The target was CDP-6-deoxy-delta-3,4-glucoseen reductase from Pseudomonadota, or possibly one domain of it. Its sequence: MNASVIALDRLLDERRVWKGQAQKTPSSSQPSGHSRLDASLPSGGWPEAALSEILLPRPGLGELQLLWPTLARLSQAGERLLLIAPPFLPYAPAWQLAGIDLHCLEIVHANEEDALWAAEQCLRSGSCGAVLCWPEHASDRALRRLQVAAETGQTLGFAYRPASAAHNPSPAALRLLLEGPAQVRVLKCRGGLAPARAIAL

The binder was a nanobody of 118 residues, which started as: QVQLVESGGGLVRPGGSLRLSCAASGSIGSFSSMGWYRQAPGKQRELVARIGYFGSTDYADSVKGRFTISRDNAKNAVYLQMNSLKPEDTAVYYCNAIGGVFRPIHYWGQGTQVTVSS

The two are predicted to dock like this:
């Protein structure tokens, strides 16, 4: 692809930021794959190059299935998927049935502090399509580093956290709370008002 | 290439203080862990203190309460404040840093001599 063609596409994109009164966040190229969720988000999908938090009161509420369409899309495009210190052993057949190419899936094992460091390095590298981490005791400062790293590396970051984390502010561009199986509430979304009602996936 | 450069060693009287510094140079990002090891003549190299990227610390029992480790992540630097020095602290002190996401990679400095004597 010619570099001038890329530059022209960049110039045309500024028309999405309509005349200084931003009534609409620029569209995301990262659909969640859940049409009702995407329709409720200001960008129409995952915020680009940013950290999204997924808060849950307990495992088993579809927290992995929430990401299946995204992980399938990215891996089918040849992008690397990183799981940083997951609190479970992935069951490979389930991921394959979801359409995820396991050759793109990598797992990093680390203690809690090293996991945050590793997540930051992977996000910043620009070599991954998505980085998933489970930062149970992450400080606001650590979360800010992950968000900046996602921006730098142009990478999707997903942080799974306990529902109690909703009691504290977060620098993440998007915060979702799983309230039940296949039911999500938007707590925070950059660029718009969070929907008042939970969304059925 | 990563280089760790120590400074701050020297000769000091018992009960005195020294501050060791180590800075990383070369083409590097950051380190998950930085720290200090020491080796006295005829002894094996031993951990003195280690500090994680977010500030967790680990000290050898023999130095706990007397030595304080800190790091500056922006400078890729680690420091060891050594108070109440004893002749038993006499050793070559080596800076260590650990990087690598998928496997640990250890980097070592050349060492700096600390001598505690009258």
């Amino acid at each position: 692809m010619n570099a001038s063609v890329i530059a022209l596409d960049r110039l045309l994109d500024e028309r999405r930021v309509w005349k200084g009164q931003a009534q609409k966040t620029p569209s995301s190229s990262q659909p969640s794959g859940h049409s009702r969720l995407d329709a409720s988000l200001p960008s129409g999908g995952w915020p680009e190059a940013a950290l999204s938090e997924i808060l849950l009161p307990r495992p088993g509420l579809g927290e992995l299935q929430l990401l299946w369409p995204t992980l399938a899309r990215l891996s089918q495009a040849g992008e690397r998927l990183l799981l940083i210190a997951p609190p479970f052993l992935p069951y490979a057949p389930a991921w394959q049935l979801a359409g995820i190419d396991l050759h793109c899936l990598e797992i990093v094992h680390a203690n809690e502090e090293d996991a945050l460091w590793a997540a930051e390095q992977c996000l910043r590298s620009g070599s991954c399509g998505a980085v998933l981490c489970w930062p149970e005791h992450a400080s606001d400062r650590a979360l800010r580093r992950l968000q900046v790293a996602a921006e730098t590396g142009q990478t999707l970051g997903f942080a799974y956290r306990p529902a109690s984390a909703a009691h504290n502010p977060s620098p993440a561009a998007l915060r979702l709370l799983l309230e039940g199986p296949a039911q999500v509430r938007v707590l925070k979304c950059r660029g718009g008002l969070a929907p008042a009602r939970a969304i059925a996936l | 290439q990563v280089q760790l450069v120590e400074s701050g060693g020297g000769l000091v009287r018992p009960g005195g203080s020294l501050r060791l510094s180590c800075a990383a140079s070369g083409s590097i990002g950051s380190f998950s862990s930085m720290g200090w090891y020491r080796q006295a003549p005829g002894k094996q190299r031993e951990l003195v203190a280690r500090i994680g990227y977010f500030g967790s610390t680990d000290y050898a029992d023999s130095v706990k309460g007397r030595f304080t480790i800190s790091r500056d992540n922006a400078k890729n630097a680690v420091y060891l404040q050594m108070n109440s020095l004893k002749p038993e602290d006499t050793a070559v002190y080596y800076c260590n840093a650990i990087g690598g996401v998928f496997r640990p990679i250890h980097y070592w400095g050349q060492g700096t001599q600390v001598t505690v004597s009258s």

The site was mostly helical. Target Glu113, Trp117 and Glu120 lay along one helical stretch, Ala142 and Arg145 along another, and neighbouring strands offered the hydrophobic Leu82 and Val108. Residues are numbered sequentially along each chain, without an antibody scheme. All structures and binding outcomes here were computed, and none was measured. Each candidate was built from, and compared with, the best design so far, called the baseline.

The first candidate was G99S, and the result was a far looser predicted binder than the baseline. Gly99, in the binder's CDR3 loop, had only grazed target Trp117, and with serine no reliable bound structure emerged. So faint a contact did not explain the loss.

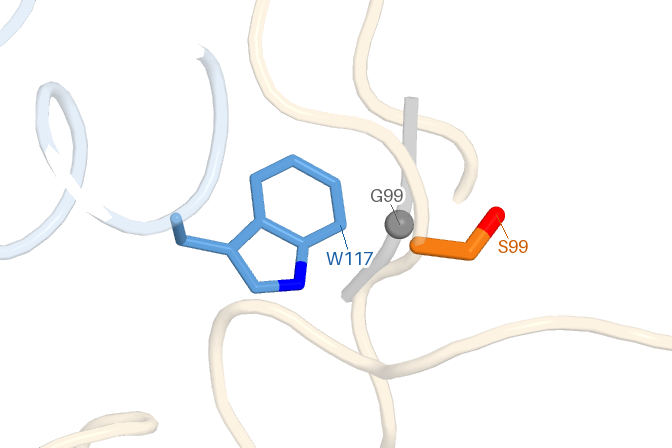
G99S overlaid on the baseline pose near target Trp117, with the old side chain gray, the new one orange and target residues blue. In every panel, a dashed line is a polar contact in that particular model; some don't hold up in repeat predictions, and the text doesn't count them.

The predicted change in binding for Y53D was a large decrease. Tyr53, in CDR2, had rested against target Trp117, Glu120 and Arg145, hydrogen bonding to the latter two. The candidate could not be placed with confidence, perhaps because aspartate removed the ring while bringing negative charge near target Glu113 and Glu120.

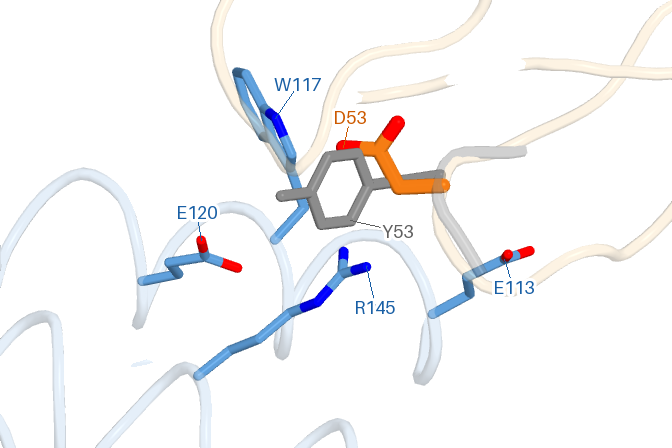
Y53D overlaid on the baseline pose, with target Glu113, Trp117, Glu120 and Arg145.

S30W likely made a much poorer binder than the baseline. Ser30, in CDR1, had hydrogen bonded to target Trp117 and Gln121. Tryptophan left the binding arrangement uncertain, plausibly because its bulky ring could not stand in for a small hydroxyl.

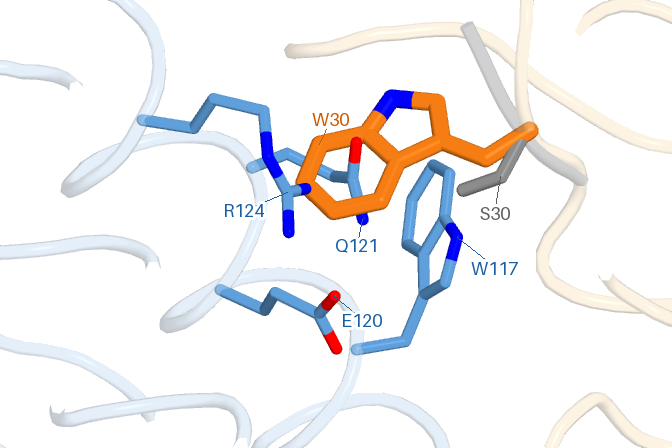
S30W overlaid on the baseline pose, with target Trp117, Glu120, Gln121 and Arg124.

Had Y53L been adopted, the target was expected to be held far more weakly. Leucine kept some hydrophobic bulk but lacked the flat face and hydroxyl that tyrosine had offered target Trp117, Glu120 and Arg145. No convincing complex was found.

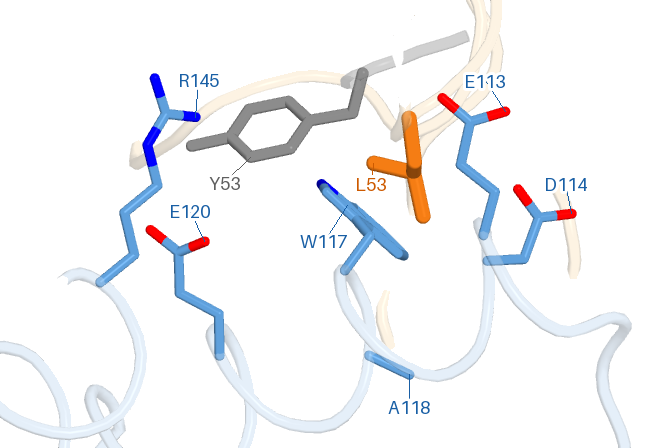
Y53L overlaid on the baseline pose, with target Trp117, Glu120, Arg145 and their neighbours.

With S32K, predicted binding went up. This CDR1 position lay against target Trp117 both before and after. Lysine's long chain may have covered the ring better, and its charge may have suited nearby target Asp114, though no salt bridge appeared. This candidate became the baseline.

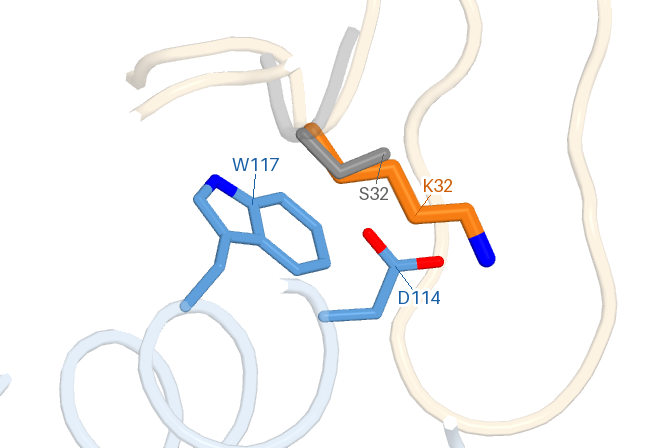
S32K beside target Asp114 and Trp117.

Next came Y53V, which gave a looser predicted binder than the baseline. Valine still touched target Trp117, but lost tyrosine's packing and hydrogen bonding with target Arg145, along with a backbone hydrogen bond to target Glu113. Those losses may have accounted for the decline. Binder Ser30 also switched to a backbone hydrogen bond with Trp117.

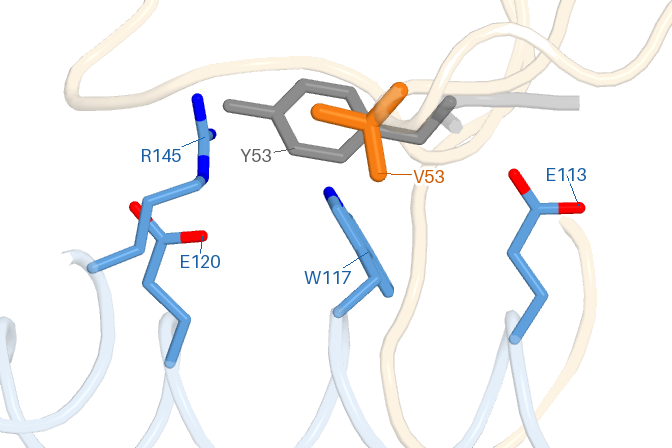
Y53V with target Glu113, Trp117, Glu120 and Arg145.

For G29S/K32P, the computed change in binding was a steep decrease. Binder Gly29 had made no lasting target contact, while Lys32 had leaned on target Trp117. The candidate had no dependable placement. Proline restricts the backbone and glycine frees it, so either substitution might have distorted CDR1.

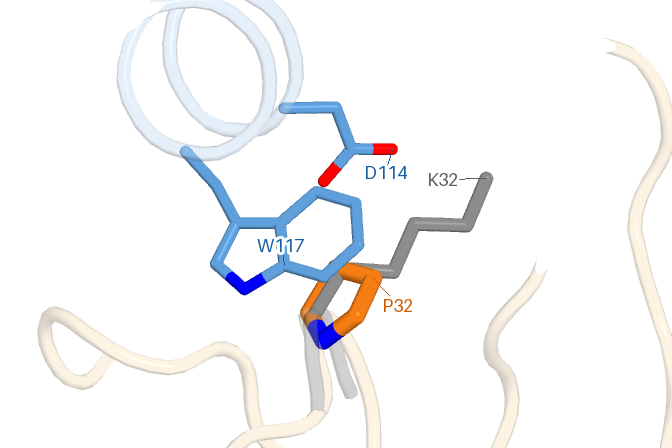
K32P overlaid on the baseline pose, with target Asp114 and Trp117.

Y53A/G99A likely made a better binder than the baseline. Binder Ala53 packed against target Trp117 and made a backbone hydrogen bond with target Arg145, while Ala99, like the glycine before it, only brushed Trp117. The contacts did not explain the gain, and neither substitution could be credited alone. Still, a ring at position 53 was evidently dispensable in this setting. Both alanines joined Lys32 in the baseline.

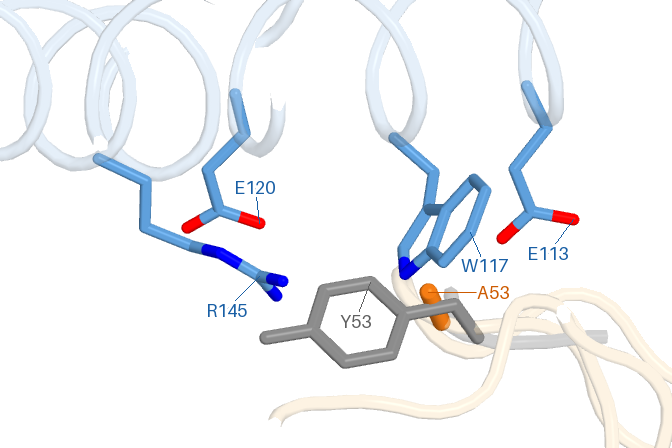
Y53A with target Glu113, Trp117, Glu120 and Arg145.

With S56Y/G100R/F102I in place, the target was predicted to be held much more weakly. Binder Ser56 had hydrogen bonded to target Glu113, Gly100 had skimmed target Trp117, and Phe102 had covered target Leu82 and Val108. No trustworthy complex remained. Crowding at the two small positions and loss of the aromatic ring were both possible causes.

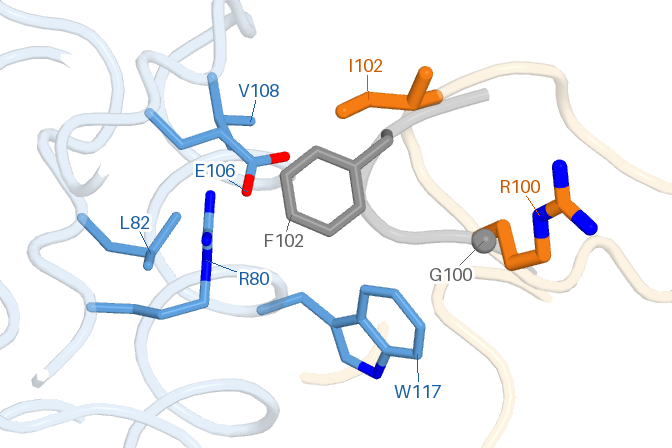
F102I and G100R with target Arg80, Leu82, Glu106, Val108 and Trp117.

With A53G/F54Q/F102D, modelled binding went down sharply. Binder Ala53 had touched target Trp117, Phe54 had nestled among helical target residues including Leu116 and Ala142, and Phe102 had met the hydrophobic strand patch. The candidate found no clear position on the target. Trading both phenylalanines for polar residues probably sacrificed nonpolar packing, and glycine may also have loosened CDR2.

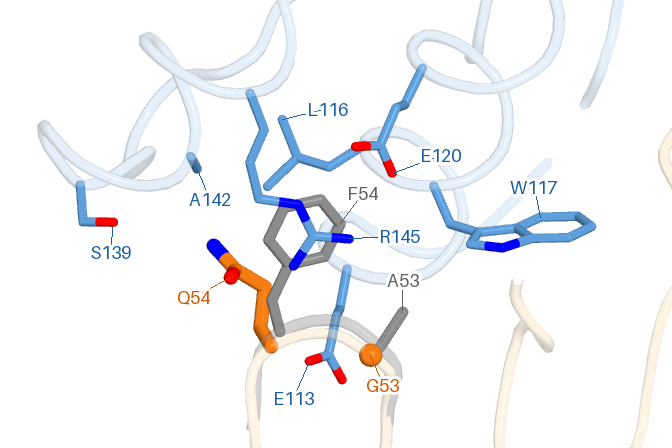
F54Q and A53G overlaid on the baseline pose, with target Glu113, Leu116, Trp117, Ala142 and Arg145.

The next candidate, A53Y/F54Y/G55N, was a tighter predicted binder than the baseline. The binder's restored Tyr53 lay against target Trp117, Glu120 and Arg145 and hydrogen bonded to the latter two. Tyr54 kept most of phenylalanine's contacts, giving up target Trp117 and reaching target Arg141, and Asn55 preserved the backbone hydrogen bond to target Glu113.

Elsewhere, binder Ser30 gained a hydrogen bond to target Gln121, and binder Val101 gained contact with target Cys122. Tyrosine's ring and polar tip may have suited this mix of nonpolar and charged surface, although the individual contributions could not be separated. All three substitutions entered the baseline.

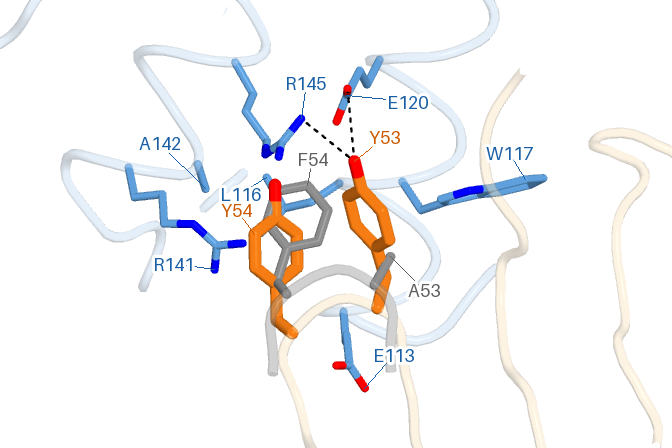
F54Y and A53Y with target Glu113, Leu116, Trp117, Glu120, Arg141, Ala142 and Arg145.

The predicted change for A99Y/F102M was a large drop in binding. Binder Tyr99 now packed against target Trp117, but Met102 only brushed the strand surface, where phenylalanine had sat against target Leu82, Glu106 and Val108. Binder Ser30 exchanged its hydrogen bonds to target Trp117 and Gln121 for a backbone bond to Trp117, and Ser56 lost its backbone bond to target Glu113. The added packing apparently could not offset these losses.

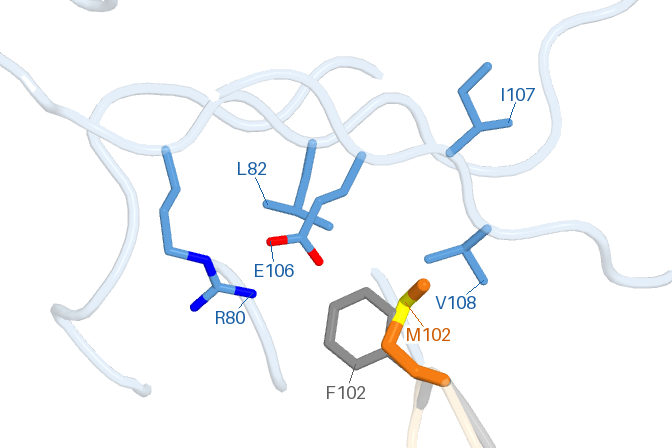
F102M with target Arg80, Leu82, Glu106, Ile107 and Val108.

F31P/K32P/Y54F likely produced a far poorer binder than the baseline. Binder Phe31 had made a backbone hydrogen bond to target Trp117, and Lys32 had lain against target Asp114 and Trp117. No credible bound arrangement emerged. Since earlier baselines had carried Phe54, the adjacent prolines in CDR1 were the more plausible cause.

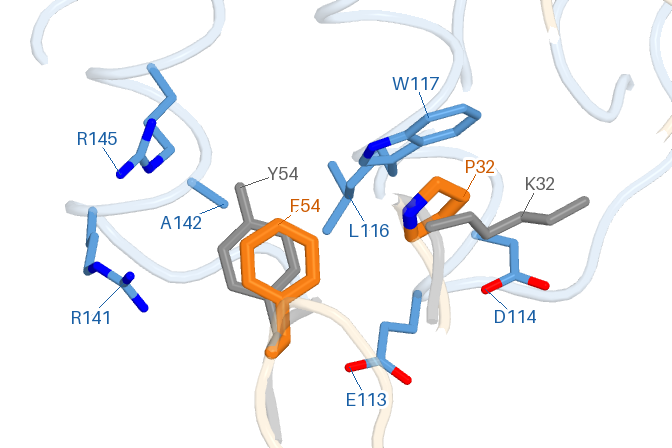
Y54F and K32P overlaid on the baseline pose, with target Asp114, Leu116, Trp117, Arg141 and Arg145.

Had Y53E been adopted, the predicted hold on the target would have been far weaker. Glutamate still touched target Trp117 and even formed a salt bridge with target Arg145. However, it lost tyrosine's contacts with target Glu113 and Glu120, although binder Tyr54 picked up a hydrogen bond to Glu120. Repulsion from these acidic neighbours may have outweighed the salt bridge.

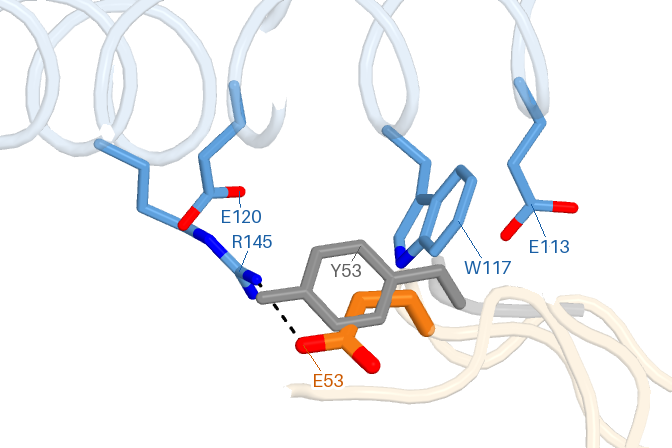
Y53E with target Glu113, Trp117, Glu120 and Arg145.

With Y54R, computed binding fell a long way. Arginine kept contact with target Glu113 and Leu116 but lost Arg141, Ala142 and Arg145, plausibly repelled by the target's own arginines. Binder Tyr53 also stopped packing against target Glu120 and Arg145, while Ala99 gained packing against target Trp117.

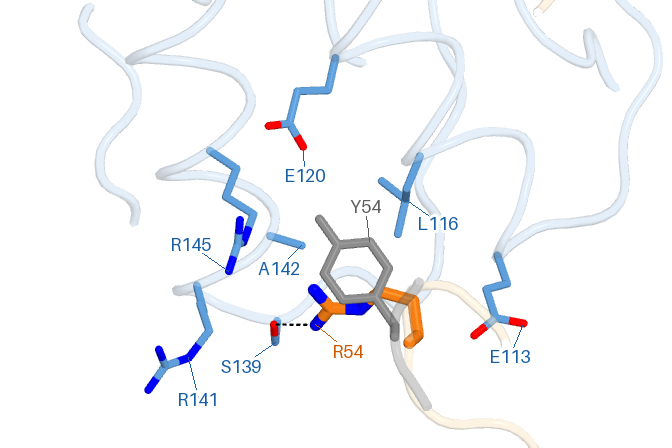
Y54R with target Glu113, Leu116, Arg141, Ala142 and Arg145.

The pair Y54R/N55Q gave a much looser predicted binder than the baseline. Binder Arg54 again missed target Arg141, Ala142 and Arg145. Gln55 kept its backbone hydrogen bond to target Glu113, but binder Ser56 lost its own, and Tyr53 no longer packed against target Glu120. The longer amide did not appear to rescue the arginine.

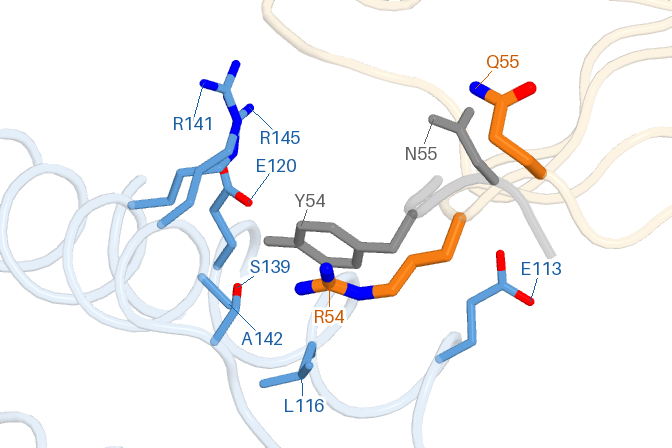
Y54R and N55Q with target Glu113, Leu116, Arg141, Ala142 and Arg145.

For S30A/G52F/Y53L, the expected change in binding was a large decrease. The substitutions removed the binder's hydroxyl near target Trp117 and Gln121, put a ring where glycine had just reached target Glu113, and took tyrosine away from target Glu120 and Arg145. The complex could not be modelled reliably, and any of the three might have contributed.

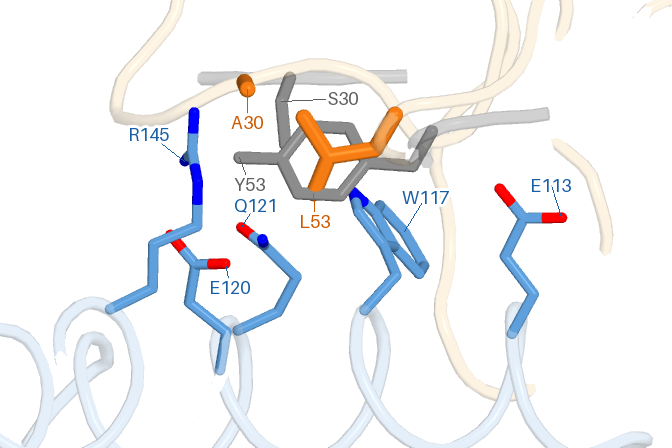
Y53L and S30A with target Glu113, Trp117, Glu120, Gln121 and Arg145.

Y53Q likely made a much poorer binder than the baseline. Glutamine retained the backbone bond to target Glu113, contact with Trp117 and a hydrogen bond to Arg145. It lost target Glu120 altogether, along with the packing against Arg145, and binder Ser56 lost its backbone bond to Glu113. A neutral, flexible amide seemed to reproduce only part of tyrosine's role.

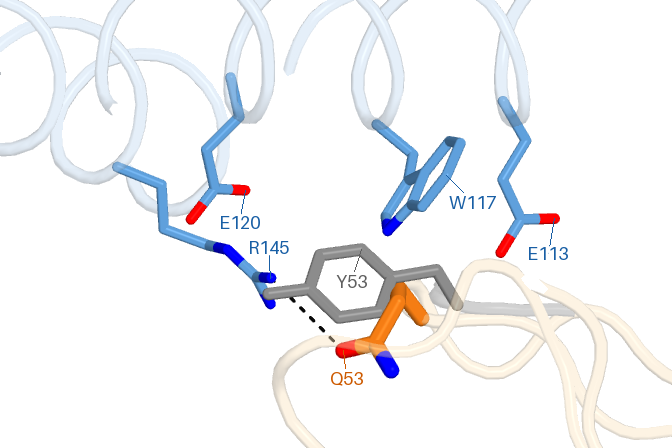
Y53Q with target Glu113, Trp117, Glu120 and Arg145.

The best design overall differed from the start by S32K/F54Y/G55N/G99A. It had a confidently modelled interface and was predicted to bind far better than the starting nanobody. Its sequence: QVQLVESGGGLVRPGGSLRLSCAASGSIGSFKSMGWYRQAPGKQRELVARIGYYNSTDYADSVKGRFTISRDNAKNAVYLQMNSLKPEDTAVYYCNAIAGVFRPIHYWGQGTQVTVSS

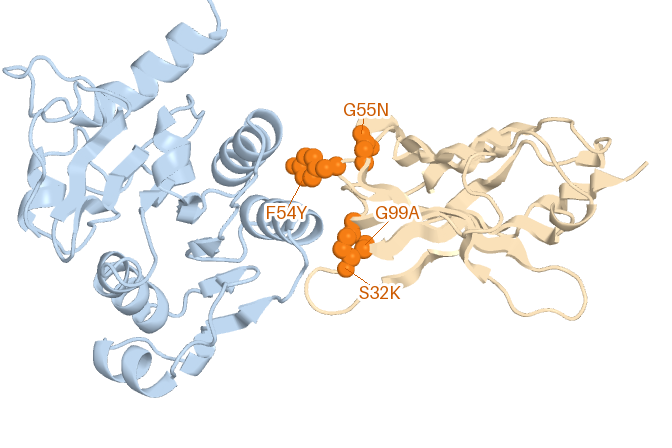
The whole final complex, with the target pale blue, the binder pale orange and side chains that differ from the start as orange spheres.

The predictions favoured a binder that surrounded target Trp117 and reached both the helices and the strands. In CDR1, that meant a small hydrogen bonding Ser30, a backbone bond from Phe31, and a long Lys32 against target Asp114 and Trp117. In CDR2, it meant tyrosines at 53 and 54 against the helices, with positions 53 to 56 making backbone hydrogen bonds to target Glu113. Alanine also served at 53 when introduced with Ala99. In CDR3, the favoured design kept a small Ala99, a hydrophobic Val101 (never varied) between helix and strand, and an aromatic Phe102 over target Leu82 and Val108.

The predictions disfavoured acidic residues, leucine, valine or glutamine at binder position 53, arginine at 54, tryptophan at 30 and serine at 99. Prolines in CDR1 and nonaromatic replacements for Phe102 also looked worth avoiding, though they were only tried alongside other substitutions.